# Nanobody substitutions against a DUF6508 domain-containing protein

The target was a DUF6508 domain-containing protein from Pseudomonadota.

Target sequence: MRETEPNITDFDELLSYLPLLYASDFKPIRRWHGLKENDNLFCPHAEYEDIVIKFFETVARECWVDYVYSVKNVDKIIHDPQSIACATLGEIRALLTWCERGERFGDGHWGGVIEKGLVRNILLRLRELHPHGAQQDRR

Starting nanobody, numbered sequentially along the chain: EVQLVESGGGLVQPGGSLRLSCVGSGRFLNIYSAGWYRQAPGQEPEFLARIMGKNFEYYADSVKGRFTISRDLAKSTVYLQMDYLKPEDTAVYYCNAAFEDTEEKAWGQGTQVTVSS

Predicted structure:
Amino acid sequence: MRETEPNITDFDELLSYLPLLYASDFKPIRRWHGLKENDNLFCPHAEYEDIVIKFFETVARECWVDYVYSVKNVDKIIHDPQSIACATLGEIRALLTWCERGERFGDGHWGGVIEKGLVRNILLRLRELHPHGAQQDRR
Amino acid sequence: EVQLVESGGGLVQPGGSLRLSCVGSGRFLNIYSAGWYRQAPGQEPEFLARIMGKNFEYYADSVKGRFTISRDLAKSTVYLQMDYLKPEDTAVYYCNAAFEDTEEKAWGQGTQVTVSS
């Protein structure tokens, strides 16, 4: 992972979503649609609030994507809030990539990871890793 | 081609329980993600629950605490345990699955659940 690292502006941009995604009464999914393919198939898809779309577009930028991503490493961390709270920047990038790519495997996944609090825990850890004022974690 | 078949629906009284099954037919495949949805006549579809990766589970608020998703990978089967059923749970229930290596998705045909006195 040498091509691009997030800079202070990248941190500030991503962290700006924390109060937006977790505002009281915020619902990430506006509504669900039934799609008919060949008029015979039930195919629901989520219509997300714009801020959710923009958040995951930001997560998909080169500085945040984990190009060496491993599902096994994410699976080990993702169930343990303490492991997320101690995650390195590289592990945070892997978790973000897992969250973003998961929509390919299930409609509504972006909403699920926001509502379950996973995105919140990731962003709280990212705030601790912020270059200004953050204490250096042992990596 | 993989097809999913839902079963376990039926008529139940308020407060009752049902367990829905969703079984893959055809070739054996490794399920990575599985989900349950429902739709009542004249209503928008509703997401209920998903299990993904190594048992990462999430639920819609309307069913959290009452419904439990699970799967048996050896049998290519996904389950939805539904407890404390209410008349508002009346709908056709659909399952889906996505498979690890191909990102292919499959959907079931639906099973009717009716909650009525």
């Amino acid at each position: 992972m040498r091509e691009t690292e997030p800079n202070i502006t990248d941190f500030d941009e991503l962290l700006s979503y924390l109060p937006l995604l977790y505002a009281s009464d915020f619902k990430p999914i506006r509504r669900w649609h039934g799609l008919k393919e060949n008029d015979n198939l039930f195919c629901p898809h989520a219509e997300y609030e714009d801020i959710v779309i923009k958040f995951f577009e930001t997560v998909a930028r080169e500085c945040w994507v984990d190009y060496v991503y491993s599902v096994k490493n994410v699976d080990k961390i993702i169930h343990d809030p303490q492991s997320i709270a101690c995650a390195t920047l590289g592990e945070i990038r892997a978790l973000l990539t897992w969250c973003e790519r998961g929509e390919r495997f299930g409609d509504g996944h972006w909403g699920g990871v926001i509502e379950k609090g996973l995105v919140r825990n990731i962003l709280l850890r990212l705030r601790e890793l912020h270059p200004h004022g953050a204490q250096q974690d042992r990596r | 081609e993989v097809q999913l078949v839902e079963s376990g629906g039926g008529l139940v009284q308020p407060g009752g329980s049902l367990r829905l099954s969703c079984v893959g037919s055809g070739r054996f495949l490794n399920i990575y993600s599985a989900g349950w949805y429902r739709q009542a006549p004249g209503q928008e579809p509703e997401f209920l629950a998903r299990i993904m990766g190594k048992n990462f589970e999430y639920y819609a608020d309307s069913v959290k605490g009452r419904f439990t998703i699970s799967r048996d990978l050896a049998k290519s089967t996904v389950y939805l345990q539904m407890d404390y059923l209410k008349p508002e749970d009346t709908a056709v229930y659909y399952c889906n699955a996505a498979f690890e290596d191909t990102e292919e998705k499959a959907w079931g045909q639906g099973t009717q659940v009716t909650v009525s006195s």

All structures, gains, losses and neutral effects described here were computed, not measured.

## CDR1 and CDR2 around target Phe105

R50K/G53Y/E100L was predicted to diminish binding sharply relative to the starting design, which remained the current lead. In CDR2, Lys50 still met target Gly106 and Tyr53 reached target Val71, while CDR3 position 100 stayed without a lasting contact. However, binder Tyr32 and Tyr37 lost their hydrogen bonds to target Trp98 and the Asp107 backbone, suggesting an indirect disturbance.

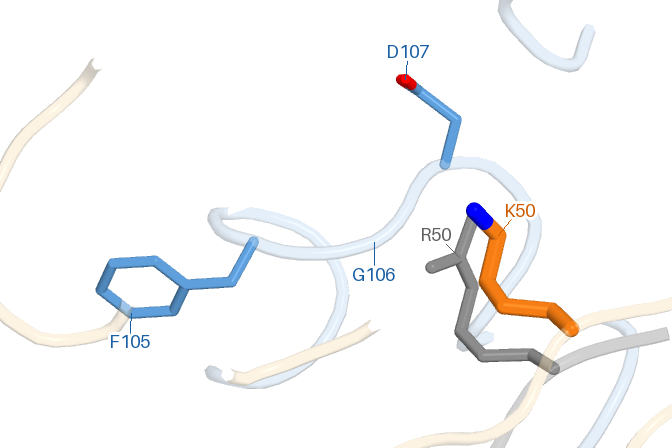
R50K, with the old side chain in gray, the new one in orange, and target Phe105, Gly106 and Asp107 in blue. Only one of the repeated predictions is pictured each time, with dashes for its possible hydrogen bonds; the text goes by what most predictions agree on, which may be fewer bonds.

The mutant M52S/Y58F/K105E scored below the current lead. Ser52 traded methionine's packing against target Trp98, Gly102, Phe105 and His109 for a hydrogen bond to His109, while Phe58 lost tyrosine's bond to that histidine. In CDR3, the charge reversal removed a salt bridge to target Asp107 and a hydrogen bond to the Arg104 backbone. Any of these could have contributed.

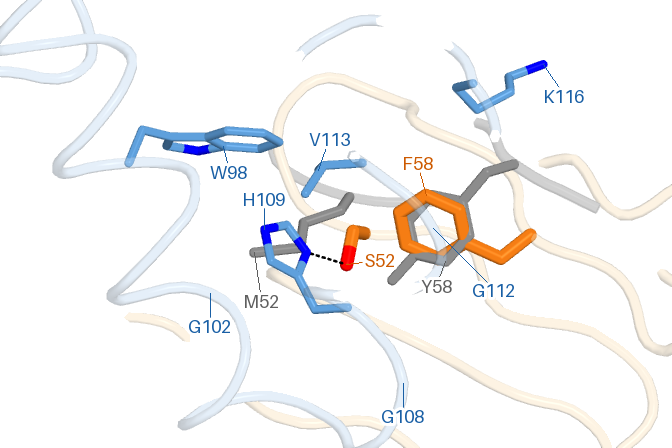
Y58F and M52S beside target Trp98, Gly102, His109, Gly112 and Lys116.

Y32L/F56S/Y58T came out far behind in the prediction. The nanobody could not be placed reliably, so its new contacts were unknown. The substitutions stripped aromatic rings from CDR1 and CDR2, including Phe56, which had filled a largely hydrophobic site formed by target Ile78, His79, Trp98, Val113, Lys116 and Leu118.

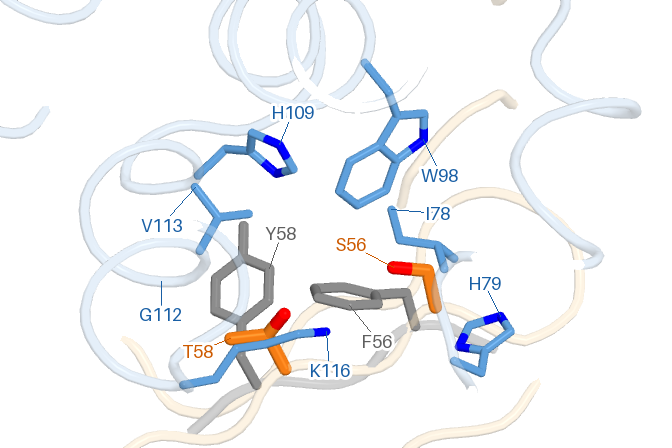
F56S and Y58T with target Ile78, His79, Trp98 and His109.

On its own, S33N in CDR1 was predicted to diminish binding greatly. Serine had rested against target Phe105 and hydrogen-bonded to its backbone, whereas asparagine only grazed it. Binder Tyr32 and Met52 also lost touch with Phe105, suggesting that there was little room for a larger side chain.

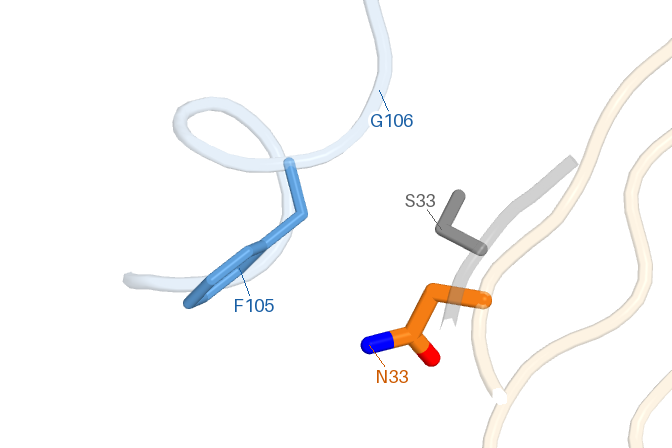
S33N next to target Phe105 and Gly106.

## CDR2 between target Ile78 and Gly106

F56Y scored above the starting design and became the current lead. Tyr56 kept the ring's contacts with target Ile78, His79, Trp98, Lys116 and Leu118, though not Val113, and binder Tyr58 gained contact with Lys116. No hydrogen bond appeared for the new hydroxyl, so the contacts did not clearly explain the gain.

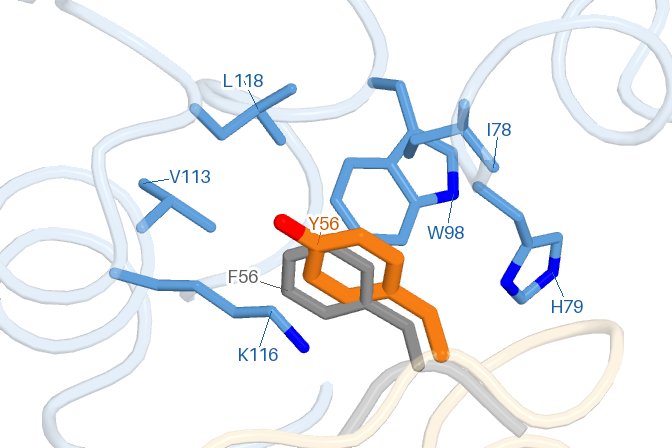
F56Y among target Ile78, His79, Trp98, Val113, Lys116 and Leu118.

Adding Y56V/A98R/F99M put the design far behind the current lead in the prediction. The shorter Val56 no longer reached target Leu118. In CDR3, Arg98 added a hydrogen bond to the target Arg104 backbone, and position 99 stayed peripheral. Binder Met52 came away from target Trp98 and Phe105, so lost packing may have outweighed the new bond.

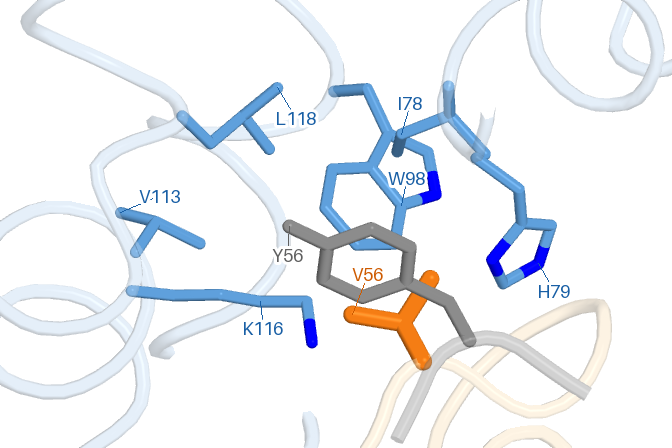
Y56V with target Ile78, His79, Trp98, Lys116 and Leu118.

R50D scored far below the current lead. Arginine had lain against target Gly106, but aspartate found no stable partner, and binder Tyr58 lost its hydrogen bond to target His109. A short acidic side chain probably lacked the reach and sat poorly near target Asp107.

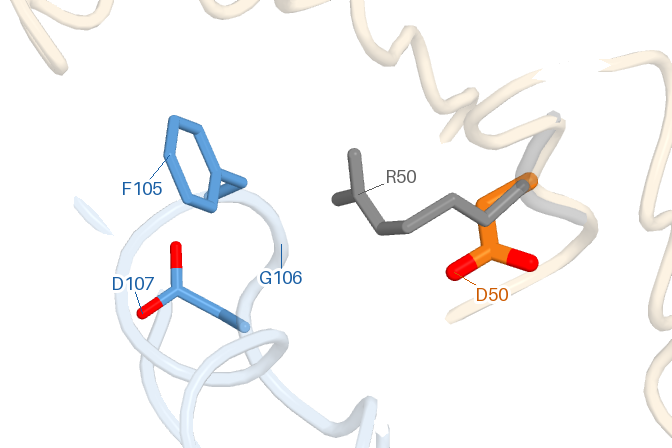
R50D facing target Phe105, Gly106 and Asp107.

Together, Y32F/Y56N/Y58F were predicted to diminish binding substantially. Without their hydroxyls, binder positions 32 and 58 lost hydrogen bonds to target Trp98 and His109, respectively. Asn56 retained only target His79 and Trp98, giving up Ile78, Lys116 and Leu118. The costs of lost bonding and lost packing could not be separated.

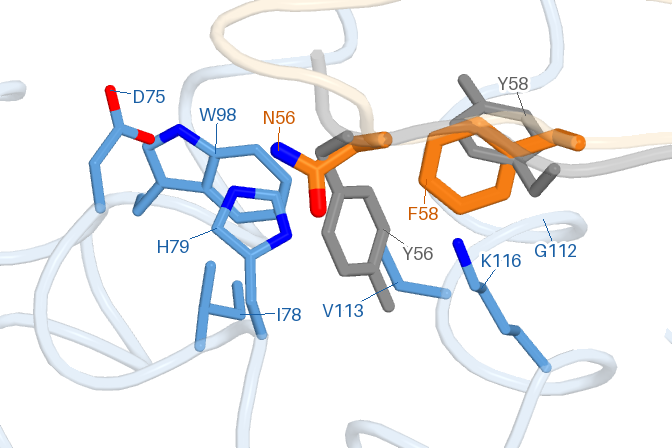
Y56N and Y58F near target Ile78, His79, Trp98, Val113 and Lys116.

## The target surface from Phe105 to Lys116

With S33F, the design came out far behind in the prediction. The ring touched target Phe105 and Gly106 but could not replace serine's hydrogen bond, and binder Met52 again lost Phe105. As with asparagine, extra bulk appeared to disrupt the neighboring contacts.

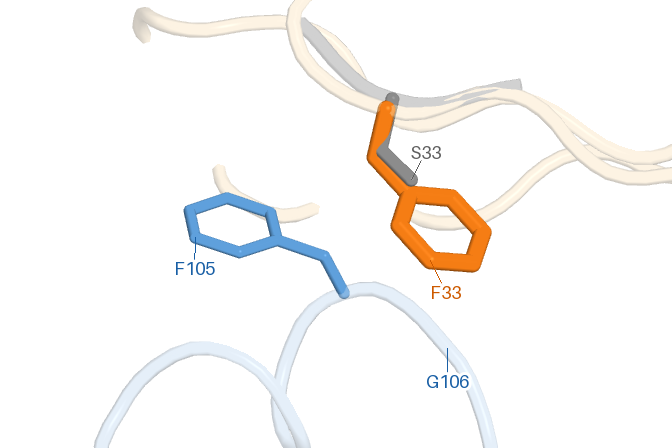
S33F alongside target Phe105 and Gly106.

The CDR2 substitution Y58L scored below the current lead. Leucine lay against target Gly112, Val113 and Lys116 but gave up tyrosine's packing and hydrogen bond with His109. Binder Met52 also parted from target Phe105, so the cost may have arisen away from position 58 itself.

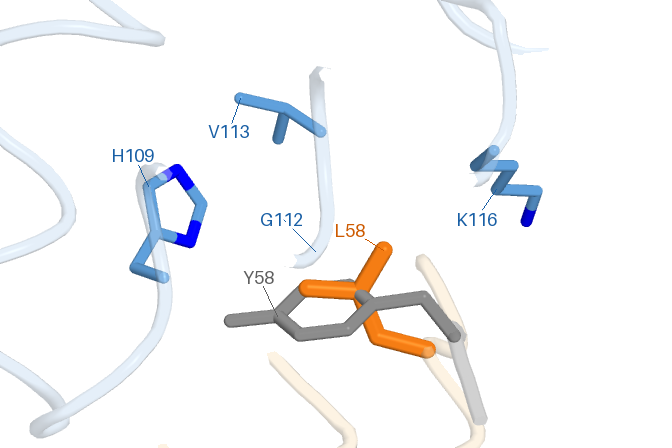
Y58L with target His109, Gly112, Val113 and Lys116.

S33R/M52Y/N55S was predicted to diminish binding. Arg33 touched target Phe105 without serine's bond to the backbone. Tyr52 hydrogen-bonded to target His109 but left Gly102 and Phe105, and position 55 still only brushed target His79. Binder Tyr32 shifted from target Phe105 to Asp75, again consistent with a poorer fit around Phe105.

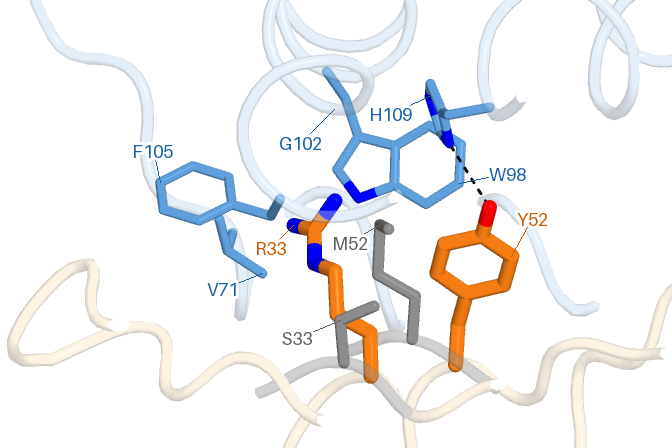
M52Y and S33R amid target Val71, Trp98, Gly102, Phe105 and His109.

Y58P came out about level with the current lead and was not carried forward. Proline held none of tyrosine's contacts with target His109, Gly112 and Lys116, and the backbones of binder Lys54 and Glu57 lost their bonds to the target. Binder Tyr56 picked up His109, but the contacts did not fully explain the tolerance. Tyrosine at 58 appeared dispensable.

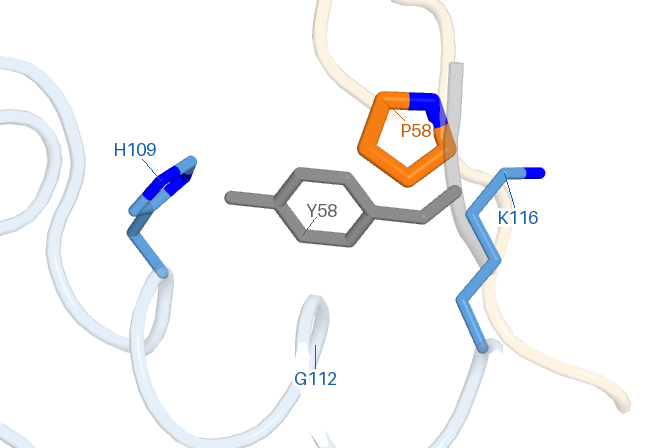
Y58P near target His109, Gly112 and Lys116.

## CDR2 beside target Asp75 and His79

The mutant K54I/Y56N/Y58W scored far below the current lead. Ile54 kept the backbone hydrogen bond to target His79 and leaned on that residue instead of Asp75, while Trp58 covered target Gly108, His109 and Gly112. Asn56 made only glancing contacts in the site tyrosine had filled. Each mutant lacking a ring at 56 had fared badly, although none isolated that change.

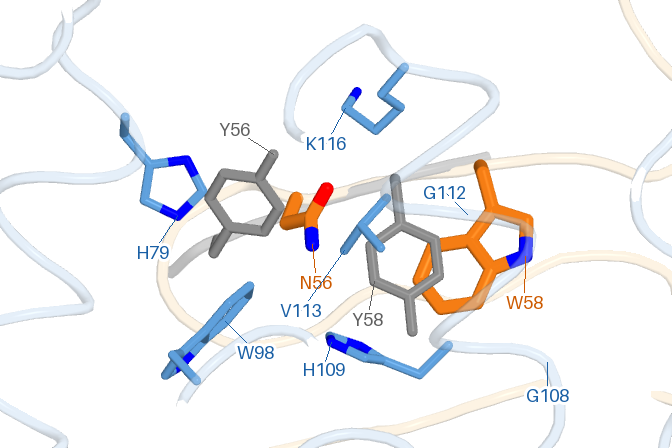
Y56N and Y58W with target His79, Trp98, Gly108, His109 and Gly112.

K54F/Y58N/F99V was predicted to boost binding and became the current lead, retaining Tyr56. Where lysine had rested on target Asp75, Phe54 spread across Val71, Val74, Asp75, Ile78 and Trp98, preserving the backbone bond to His79. Asn58 left target His109 and hydrogen-bonded to the Gly112 backbone, while Val99 remained peripheral. Binder Arg50 gained bonds to the backbone of target Asp107 and Gly108. Covering a mostly nonpolar patch with Phe54 plausibly helped, but no substitution could be credited alone.

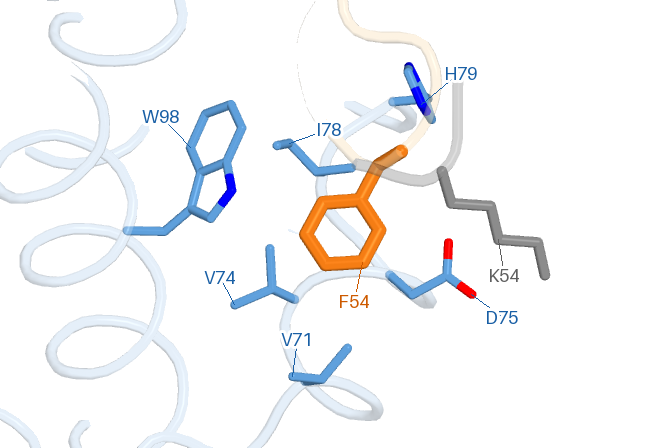
K54F beside target Val71, Val74, Asp75, Ile78, His79 and Trp98.

## CDR2 and CDR3 near target Phe105

M52S, this time alone, came out far behind the current lead in the prediction. Methionine had spanned target Gly102, Phe105 and His109, whereas serine merely skimmed Trp98 and His109. Binder Ser33 also lost its bond to the Phe105 backbone, suggesting that the long, flexible methionine both filled space and steadied its neighbors.

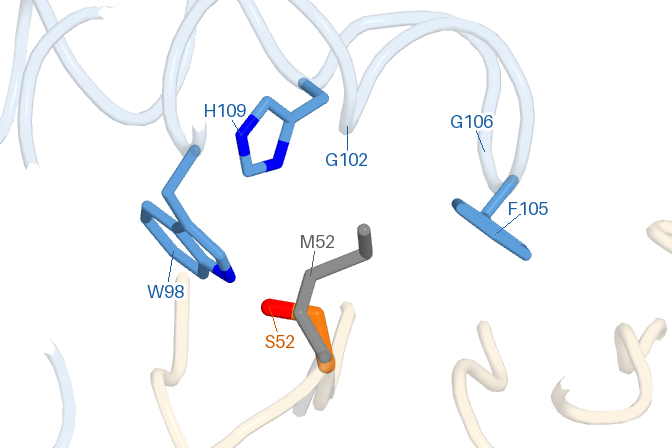
M52S with target Trp98, Gly102, Phe105, Gly106 and His109.

V99I left predicted binding essentially unchanged and was not kept. Both valine and isoleucine made only marginal contact with target Phe105, so an extra carbon at this CDR3 position probably had little to act on.

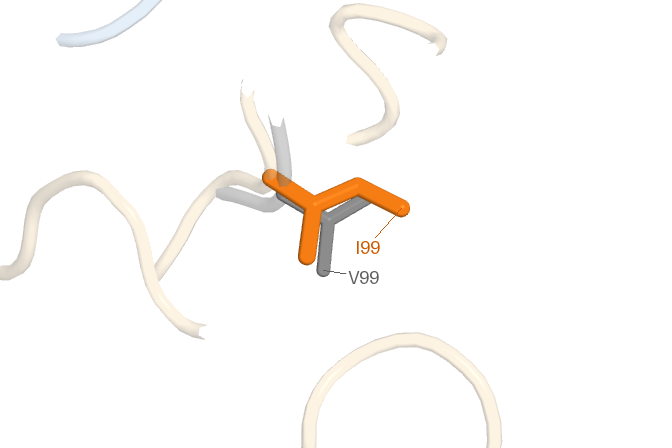
V99I, with no target residue close enough to be drawn.

## The whole interface

The best design carried K54F/F56Y/Y58N/F99V. It scored far above the starting nanobody, and its interface was predicted with confidence.

Final sequence: EVQLVESGGGLVQPGGSLRLSCVGSGRFLNIYSAGWYRQAPGQEPEFLARIMGFNYENYADSVKGRFTISRDLAKSTVYLQMDYLKPEDTAVYYCNAAVEDTEEKAWGQGTQVTVSS

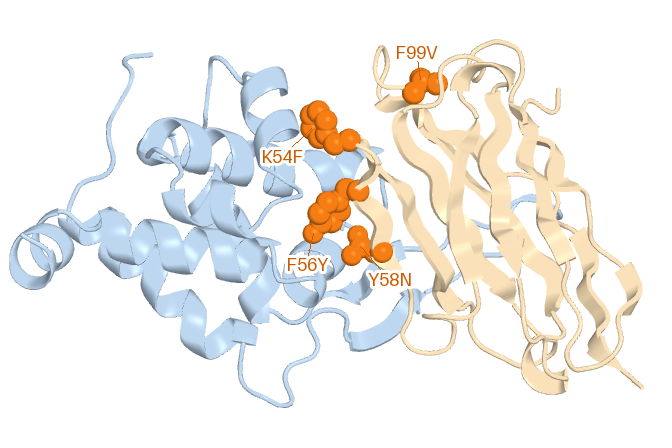
The final complex, with the target in pale blue, the binder in pale orange and the side chains of K54F/F56Y/Y58N/F99V as orange spheres.

The predictions favored aromatic CDR2 side chains over target Ile78 and Trp98: tyrosine at 56 and, as part of a combined change, phenylalanine at 54. Along target Gly102 to His109, they favored a small hydrogen-bonding serine at 33, a flexible nonpolar methionine at 52, and an arginine at 50 able to reach the target backbone. Position 58 did not need a ring, accepting proline or, in combination, asparagine, though leucine fell behind. Position 99 appeared peripheral.

The favored design also kept framework Tyr37, Phe47 and Trp107 against the target patch of Trp32, Phe42 and Pro44, although these were never varied, and it kept binder Lys105 paired with target Asp107. The predictions argued against enlarging position 33, shrinking 52 to serine or making 50 acidic. With evidence only from combined substitutions, they also disfavored removing the ring at 56 or reversing the charge at 105.